The target is the YdhG-like domain-containing protein from Cognatishimia.

Target sequence: MHFEDPDIATVFNAYPPDVQEGLLRLRALVFEVAAETPEIGSLKEVLRWGQPSYVTPDKKAATTLRLGPHKAARFALFAHCQSRVIADYAARYPGWDRIDGNRAVLFERADEIEPFRLRSLIKDALTYHLV

Starting antibody Fv, numbered sequentially along each chain: VH: QVQLQQSGPGLVKPSQTLSLTCTVAGGSIDSEYLSWSWIRQPAGKGLEWIGRIYYSGITIYNPSLKSRVTISVDTSKNQFSLRLSSVTAEDTAVYYCAREDLGYELPPGTSDVWGKGTTVTVSS VL: AIRMTQSPSSLSASVGDRVTITCQASQDIDDTLNWYQQKPGKAPKLLIYVASNLYTGVPSRFSGSGFGTDFTFTISSLQPEDIATYYCQQLGEYPWTFGQGTKLEIK

Predicted starting complex, target first:
Amino acid sequence: MHFEDPDIATVFNAYPPDVQEGLLRLRALVFEVAAETPEIGSLKEVLRWGQPSYVTPDKKAATTLRLGPHKAARFALFAHCQSRVIADYAARYPGWDRIDGNRAVLFERADEIEPFRLRSLIKDALTYHLV
Amino acid sequence: QVQLQQSGPGLVKPSQTLSLTCTVAGGSIDSEYLSWSWIRQPAGKGLEWIGRIYYSGITIYNPSLKSRVTISVDTSKNQFSLRLSSVTAEDTAVYYCAREDLGYELPPGTSDVWGKGTTVTVSS
Amino acid sequence: AIRMTQSPSSLSASVGDRVTITCQASQDIDDTLNWYQQKPGKAPKLLIYVASNLYTGVPSRFSGSGFGTDFTFTISSLQPEDIATYYCQQLGEYPWTFGQGTKLEIK
């Protein structure tokens, strides 16, 4: 796994192995969608709240995505709670995933990550301000 | 209700190592949902984050102090500790330990429980 | 490291006044900003997290707002017990950094 910032690699390594596996799979999806979406400019991986987060500083296209553990699940994919990203995802795919309000999609295991649905969420987040 | 109990000497000579301990009462230090940090405050000045330690023993330090700082955890004693080597008068401060949430109840890295502070004076 | 600049460094106000303190980050940190209150001889106490959310038990006269680089902390009606130094803290990038503080006194 490639990391430009060793502090970010350290944060991933600090998680329990099952959480780390799930978060690394979500991370891979974020980078894959970003690579397929040139209109967002460069993707930057940062530590917001000390957790892996994904921003687009050149174009300011994205609402920030964040990866981390969650109180009610093993791990989660977070979007800003005042964005419509999570709510729109839940409305598009009702009943497929566990949702925490307007802020997170929840997972217990890495095999719960369904790439087609999650890629759509990730793209909405990364292009959030480009409409 | 979790409390952080600080201990350690208040006077340290220049060039020696400052060593402080924080004991967790009313909760467990061995939690994958929390991390533990040290923050310091020189007299009449602002706060400086020193670093954090995860339950696993993994640490992240402020780069300004990284060459001199070690934070460690002893789960058998429910304690975490700060060692700051080669101290000078500039290290004179009140030192706080704090609990950081990892996104469980509060945003990750938010310090919701603080120790009362230990005043450390570096003087010959 | 991200520099956090608070304004003003100190201020005096009367009981009942509206008090405003600002924090400016040297780069975009979204809303990764907390506000703390510190009374003399005491540890800091969390008041506001994620720029605008009140921590449990914090009176509603305290509020915060902002996104990006510019953040505002407000006490809508100053009370005598609000005499303290107030700090912002950014958590957008390591190392976590604090503003230099704003000392609030009663006239």

All structures and changes in binding described here are predicted, not measured.

## Trial 1: VH Ser56

After VH S56N, does predicted binding go down? No, it goes up. In CDR-H2, Ser56 only grazes target Ala14, whereas asparagine hydrogen-bonds to its backbone, probably because the amide reaches farther. VL Phe67 and Glu93 also gain packing against target His80 and Val46, respectively. This variant becomes the parent.

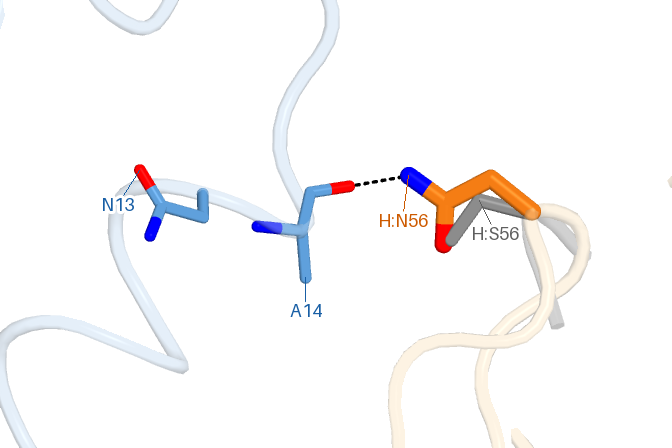
VH S56N, with the old side chain gray, the new one orange, and target Asn13 and Ala14 blue. Each close-up shows one of several predicted models, with close polar atoms joined by dashes; the text follows the consensus of the predictions, so the two can differ.

## Trial 2: VH Glu105

Is VH E105T predicted to outperform the parent? No, it is on par. Although this CDR-H3 glutamate pairs with target Lys71 in the starting model, neither it nor threonine holds a steady contact in this comparison. The parent keeps Glu105.

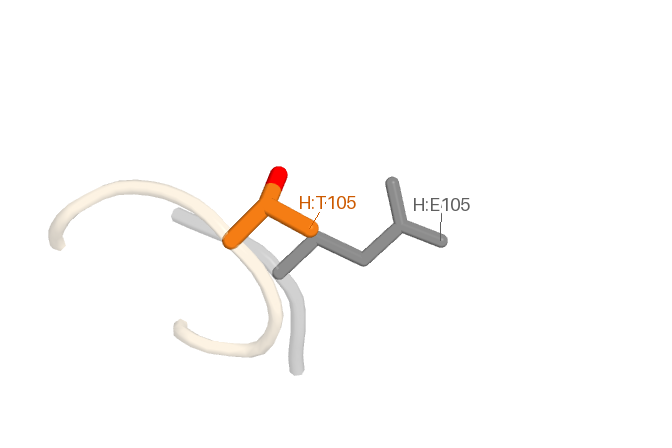
VH E105T, with no target residue close enough to draw.

## Trial 3: VH Arg52

Would you expect VH R52L to destabilise the complex? Yes, the predicted loss is large. Arg52 in CDR-H2 only brushes target Gly50, and leucine makes no lasting contact. Elsewhere, VL Glu93 loses its salt bridge to target Lys44 and its packing against Val46, so arginine may support the interface indirectly. Arg52 stays.

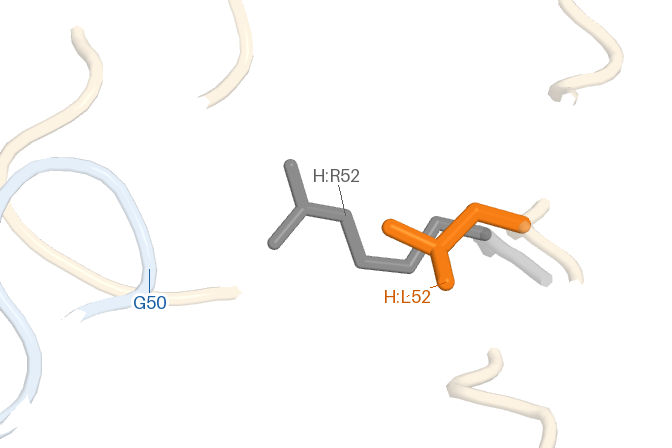
VH R52L near target Gly50.

## Trial 4: VL Gly92

Would VL G92M bind better or worse than the parent? Worse, by prediction. This CDR-L3 glycine makes a backbone hydrogen bond to target Arg48. Methionine packs against that arginine instead, while VL Asp28 and Thr32 lose their hold on it and VL Asp30 loses its bond to target Thr64. A side chain here seems to crowd its neighbours, and glycine stays.

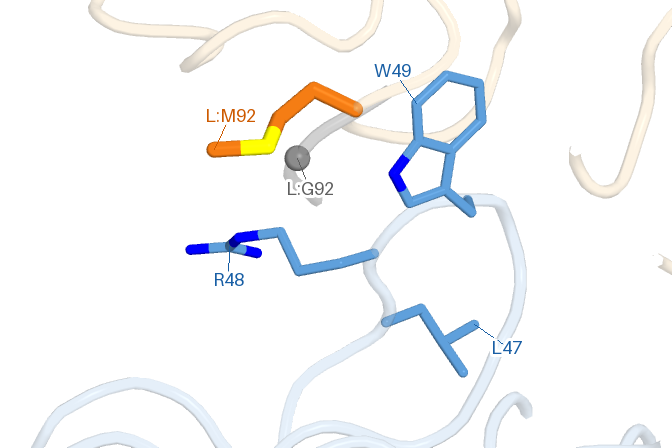
VL G92M beside target Leu47, Arg48 and Trp49.

## Trial 5: VL Asp30

True or false: VL D30E makes a weaker binder? False, predicted binding is stronger. In CDR-L1, either acid forms a salt bridge with target Arg48 and a hydrogen bond to Thr64. The longer glutamate may reach these partners with less strain. VL Glu93 loses contact with target Lys44 and Val46, yet this variant becomes the parent.

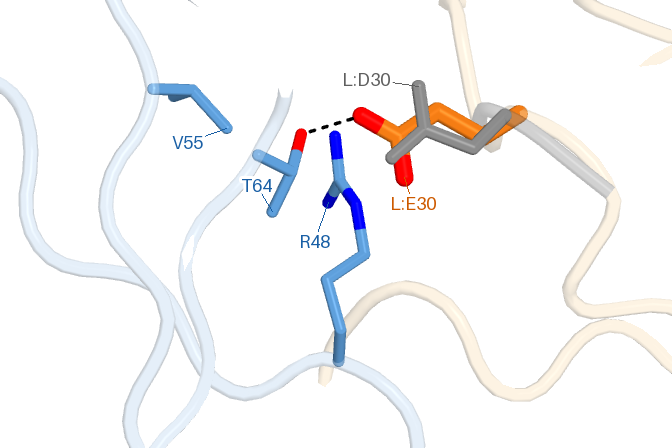
VL D30E with target Arg48, Val55 and Thr64.

## Trial 6: VH Pro108 and VL Leu33

Would VH P108Y/VL L33F disrupt binding? Yes, severely in the model. Pro108 in CDR-H3 rests against target Trp49 and Gln51, and tyrosine adds Gly50. VL residue 33 only skims Trp49 either way. However, VH Leu102 loses its backbone bond to target Gln51, and CDR-H2 loses packing against target Thr10 and Asn13. Removing the rigid proline may reshape its loop, but neither replacement is tested alone. Both are dropped.

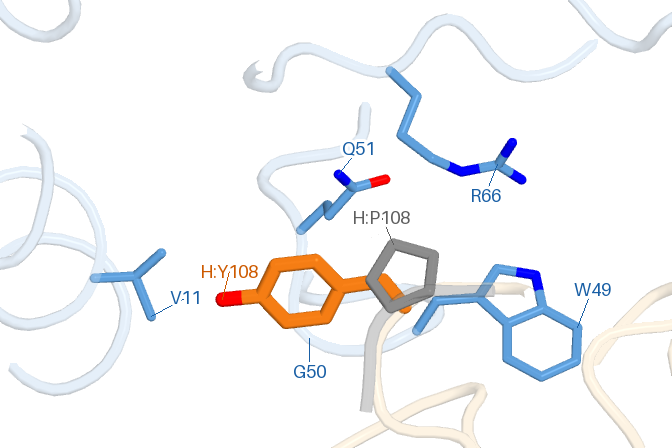
VH P108Y with target Trp49, Gly50, Gln51 and Arg66.

## Trial 7: VL Thr32

After VL T32A, does predicted binding fall? No, it stays about level. Threonine in CDR-L1 touches target Arg48 and Trp49, while the smaller alanine keeps only Trp49. Some packing is lost elsewhere too, perhaps offset by new salt bridges from VH Lys66 to target Asp7 and VL Glu93 to target Lys44. The parent is unchanged.

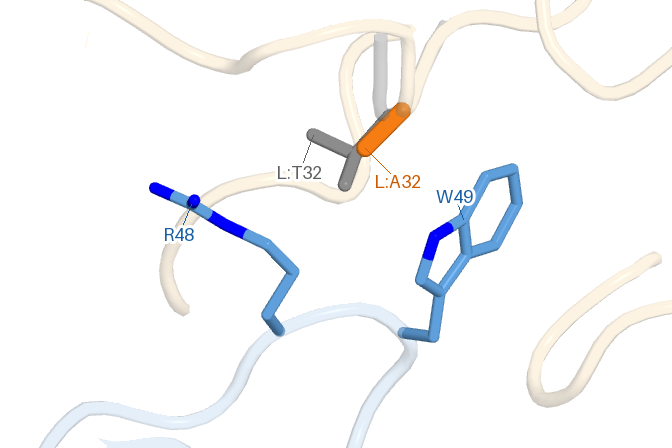
VL T32A beside target Arg48 and Trp49.

## Trial 8: VH Leu34 and VL Asn53

Is it correct that VH L34Y/VL N53T outperforms the parent? Yes, it is predicted to bind better. Neither position, in CDR-H1 and CDR-L2 respectively, steadily touches the target before or after. VH Ile60 even loses contact with target Thr10, as does VL Asp28 with target Arg48. The contacts do not explain the gain, and neither replacement can be credited alone. Both enter the parent.

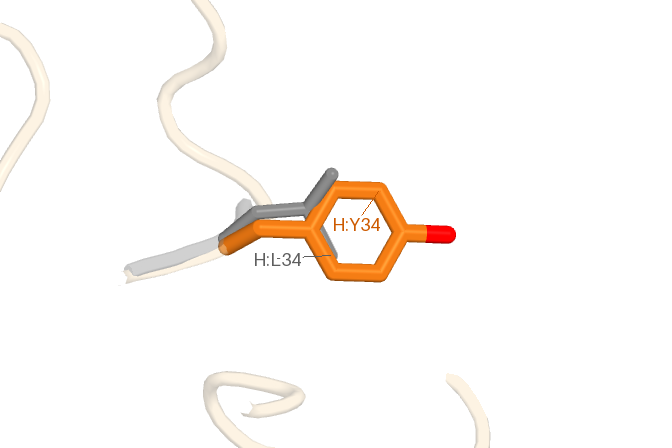
VH L34Y, with no target residue within drawing range.

## Trial 9: VH Ser111

Would you expect VH S111M to destabilise the complex? Yes, computed stability falls sharply. Neither residue at this CDR-H3 position holds on to the target, and VL Trp96 actually gains packing against target Trp49 and Gly50. The contacts leave the loss unexplained, though methionine may be too bulky for the loop. Ser111 stays.

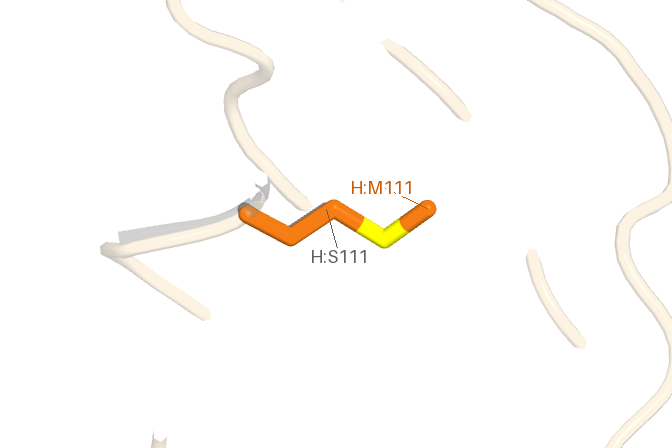
VH S111M, with no target residue near enough to show.

## Trial 10: VL Val50 and Tyr94

Would VL V50L/Y94L bind better or worse than the parent? Far worse, by prediction. In CDR-L2, valine and leucine both meet target Trp49. In CDR-L3, Tyr94 lies against target Leu47 and Gly50, which leucine hardly reaches. VH Glu105 also loses its salt bridge to target Lys71, while VL Phe67 and Trp96 gain packing. The missing ring is a plausible cause, but is not isolated. Neither replacement is kept.

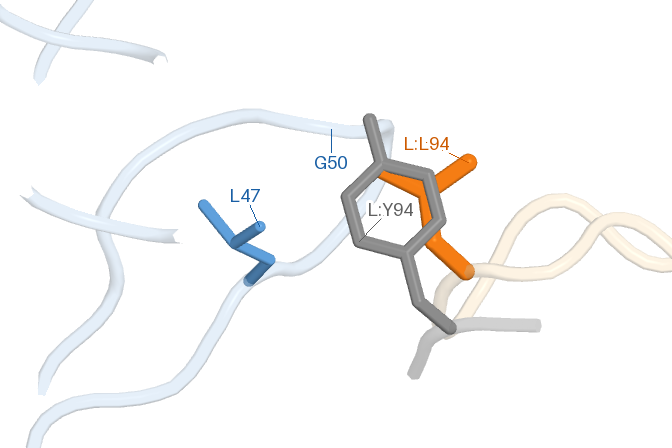
VL Y94L with target Leu47 and Gly50.

## Trial 11: VH Tyr54 and VL Leu91

True or false: VH Y54D/VL L91I weakens binding? True, it is predicted to be much weaker. In the parent, Tyr54 in CDR-H2 covers target Ala14, and Leu91 in CDR-L3 holds target Trp49 through packing and a backbone-to-backbone hydrogen bond. The variant cannot be placed reliably, so its contacts are unknown. A charge beside alanine, or branching near the bonded backbone, could be responsible. Both are dropped.

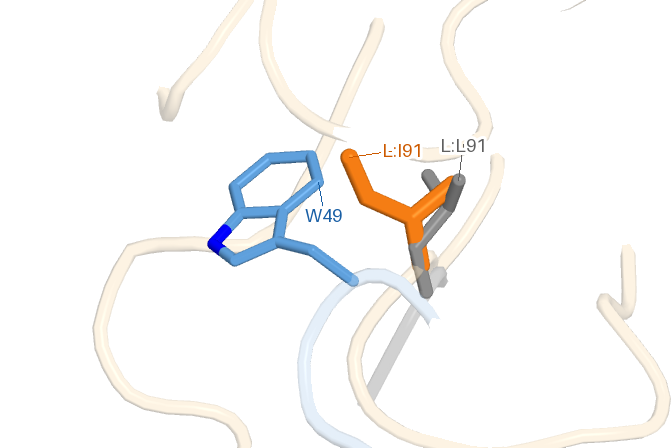
VL L91I, laid onto the parent's pose, beside target Trp49.

## Trial 12: VL Thr32

Would VL T32L disrupt binding? Yes, the predicted disruption is large. Like threonine, leucine touches target Arg48 and Trp49, but VL Glu30 and Gly92 lose their bonds to Arg48, and VL Asp31 loses its bond to target His80. Since alanine is tolerated, extra bulk probably displaces these polar partners. Thr32 stays.

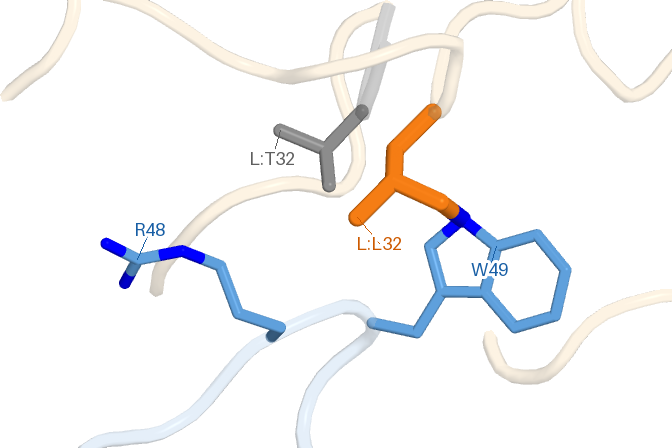
VL T32L beside target Arg48 and Trp49.

## Trial 13: VH Tyr104 and VL Asp31

After VH Y104F/VL D31K, does predicted binding go down? Yes, steeply. Tyr104 in CDR-H3 lies along target Pro69, His70 and Lys71, and Asp31 in CDR-L1 hydrogen-bonds to target His80. No dependable arrangement emerges for the variant. Phenylalanine preserves the ring, making charge reversal the likelier cause, although the lost hydroxyl could matter too. Neither is kept.

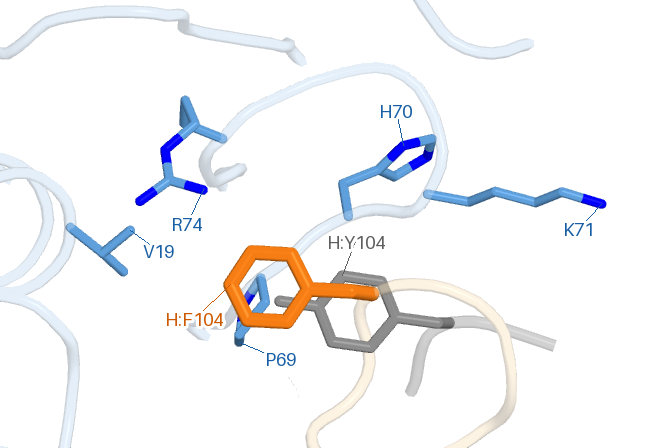
VH Y104F with target Pro69, His70, Lys71 and Arg74.

## Trial 14: VL Gly92

Does VL G92K outperform the parent? No, it is predicted to underperform badly. Glycine bonds through the backbone to target Arg48, whereas the lysine variant's position on the target is uncertain. Lysine probably crowds the site as methionine does, while also repelling the arginine. Gly92 stays.

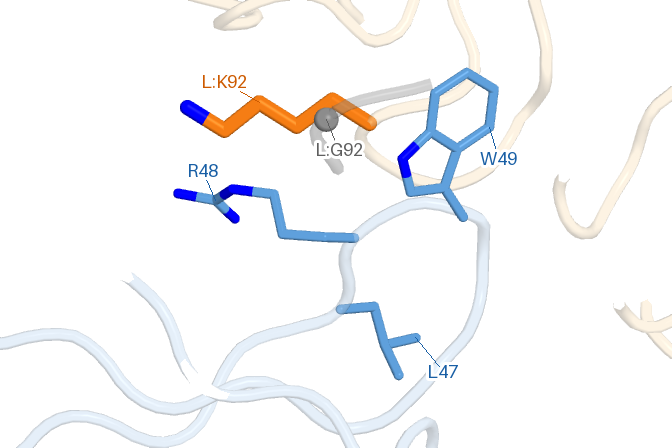
VL G92K near target Leu47, Arg48 and Trp49.

## Trial 15: VL Glu30

Would you expect VL E30L to destabilise the complex? Yes, the modelled complex is far less stable, with no trustworthy placement. Leucine's side chain can provide neither glutamate's salt bridge to target Arg48 nor its hydrogen bond to Thr64. Aspartate can, which suggests that the acid group matters. Glu30 stays.

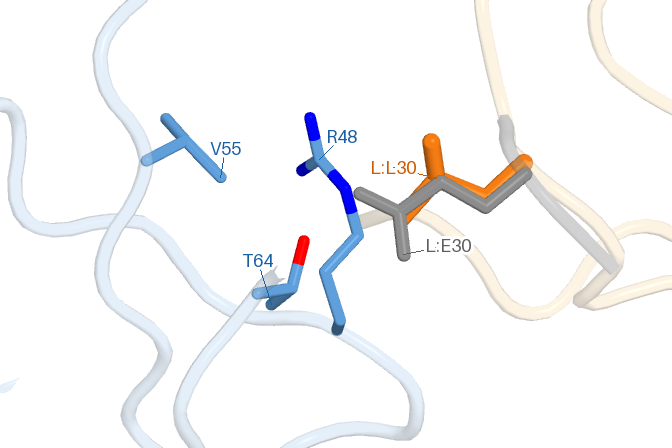
VL E30L with target Arg48, Val55 and Thr64.

## Trial 16: VL Leu91

Would VL L91W bind better or worse than the parent? Much worse, by prediction. Tryptophan still packs against target Trp49 but loses leucine's backbone bond to it. VL Glu30 and Gly92 lose hydrogen bonds to target Thr64 and Arg48, and VL Asp31 switches from target His80 to Trp49. The large ring seems to push the site out of alignment. Leu91 stays.

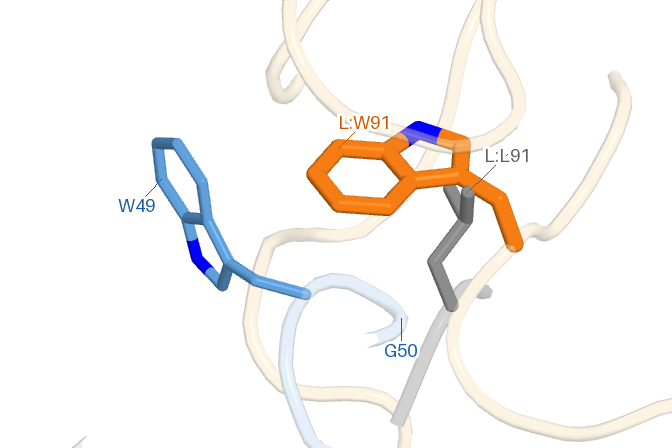
VL L91W beside target Trp49 and Gly50.

## Trial 17: VH Leu102

True or false: VH L102I makes a weaker binder? True, predicted binding is far weaker. This CDR-H3 position keeps its backbone bond to target Gln51. VH Glu105 loses packing against target Lys71, while VL Trp96 gains some against target Trp49 and Gly50. These shifts hardly explain so large a loss, though isoleucine's branching may strain the loop. Leu102 stays.

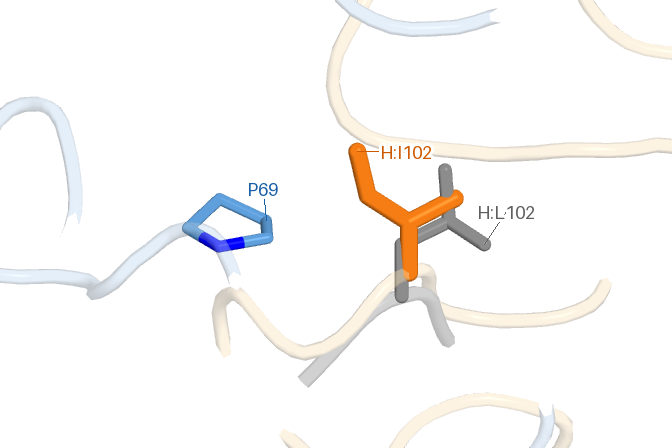
VH L102I near target Pro69.

## What this target wants

The best design is the parent from trial 8, carrying VH L34Y/S56N and VL D30E/N53T. It is predicted to bind far better than the start, with a confidently modelled interface.

Final sequence: VH: QVQLQQSGPGLVKPSQTLSLTCTVAGGSIDSEYYSWSWIRQPAGKGLEWIGRIYYNGITIYNPSLKSRVTISVDTSKNQFSLRLSSVTAEDTAVYYCAREDLGYELPPGTSDVWGKGTTVTVSS VL: AIRMTQSPSSLSASVGDRVTITCQASQDIEDTLNWYQQKPGKAPKLLIYVASTLYTGVPSRFSGSGFGTDFTFTISSLQPEDIATYYCQQLGEYPWTFGQGTKLEIK

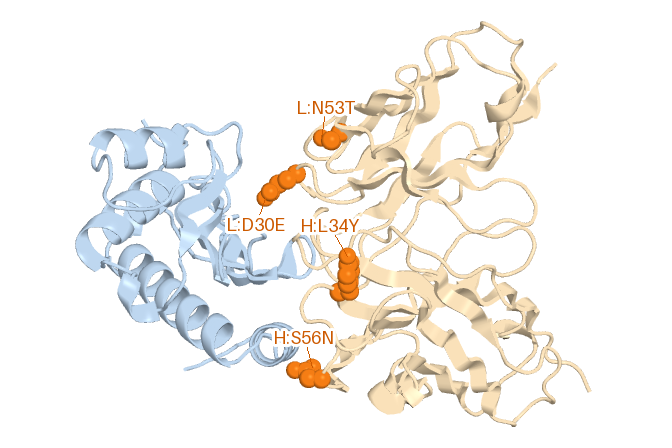
The final complex, with the target pale blue, the binder pale orange, and side chains changed from the start as orange spheres.

The predictions favour a close fit around target Arg48 and Trp49. Arg48 is best served by an acid at VL 30, preferably glutamate, with glycine at VL 92 and a small residue at VL 32. Trp49 sits among nonpolar side chains: VL Val50 and Leu91, and VH Pro107 and Pro108.

Around this centre, the favoured design keeps tyrosines for packing at VH 54, VH 104 and VL 94, and the backbone bond from VH Leu102 to target Gln51. Its acids VH Glu32, VH Glu105 and VL Asp31 meet target Arg74, Lys71 and His80, respectively. Several of these preferences are tentative, being untested or tested only in pairs, and threonine can stand in for Glu105.

The predictions argue against added bulk at VL 32, 91 and 92, and against removing negative charge or adding positive charge near target Arg48. They also favour keeping VH Arg52, Leu102 and Ser111, whose side chains seem to matter more than their contacts suggest.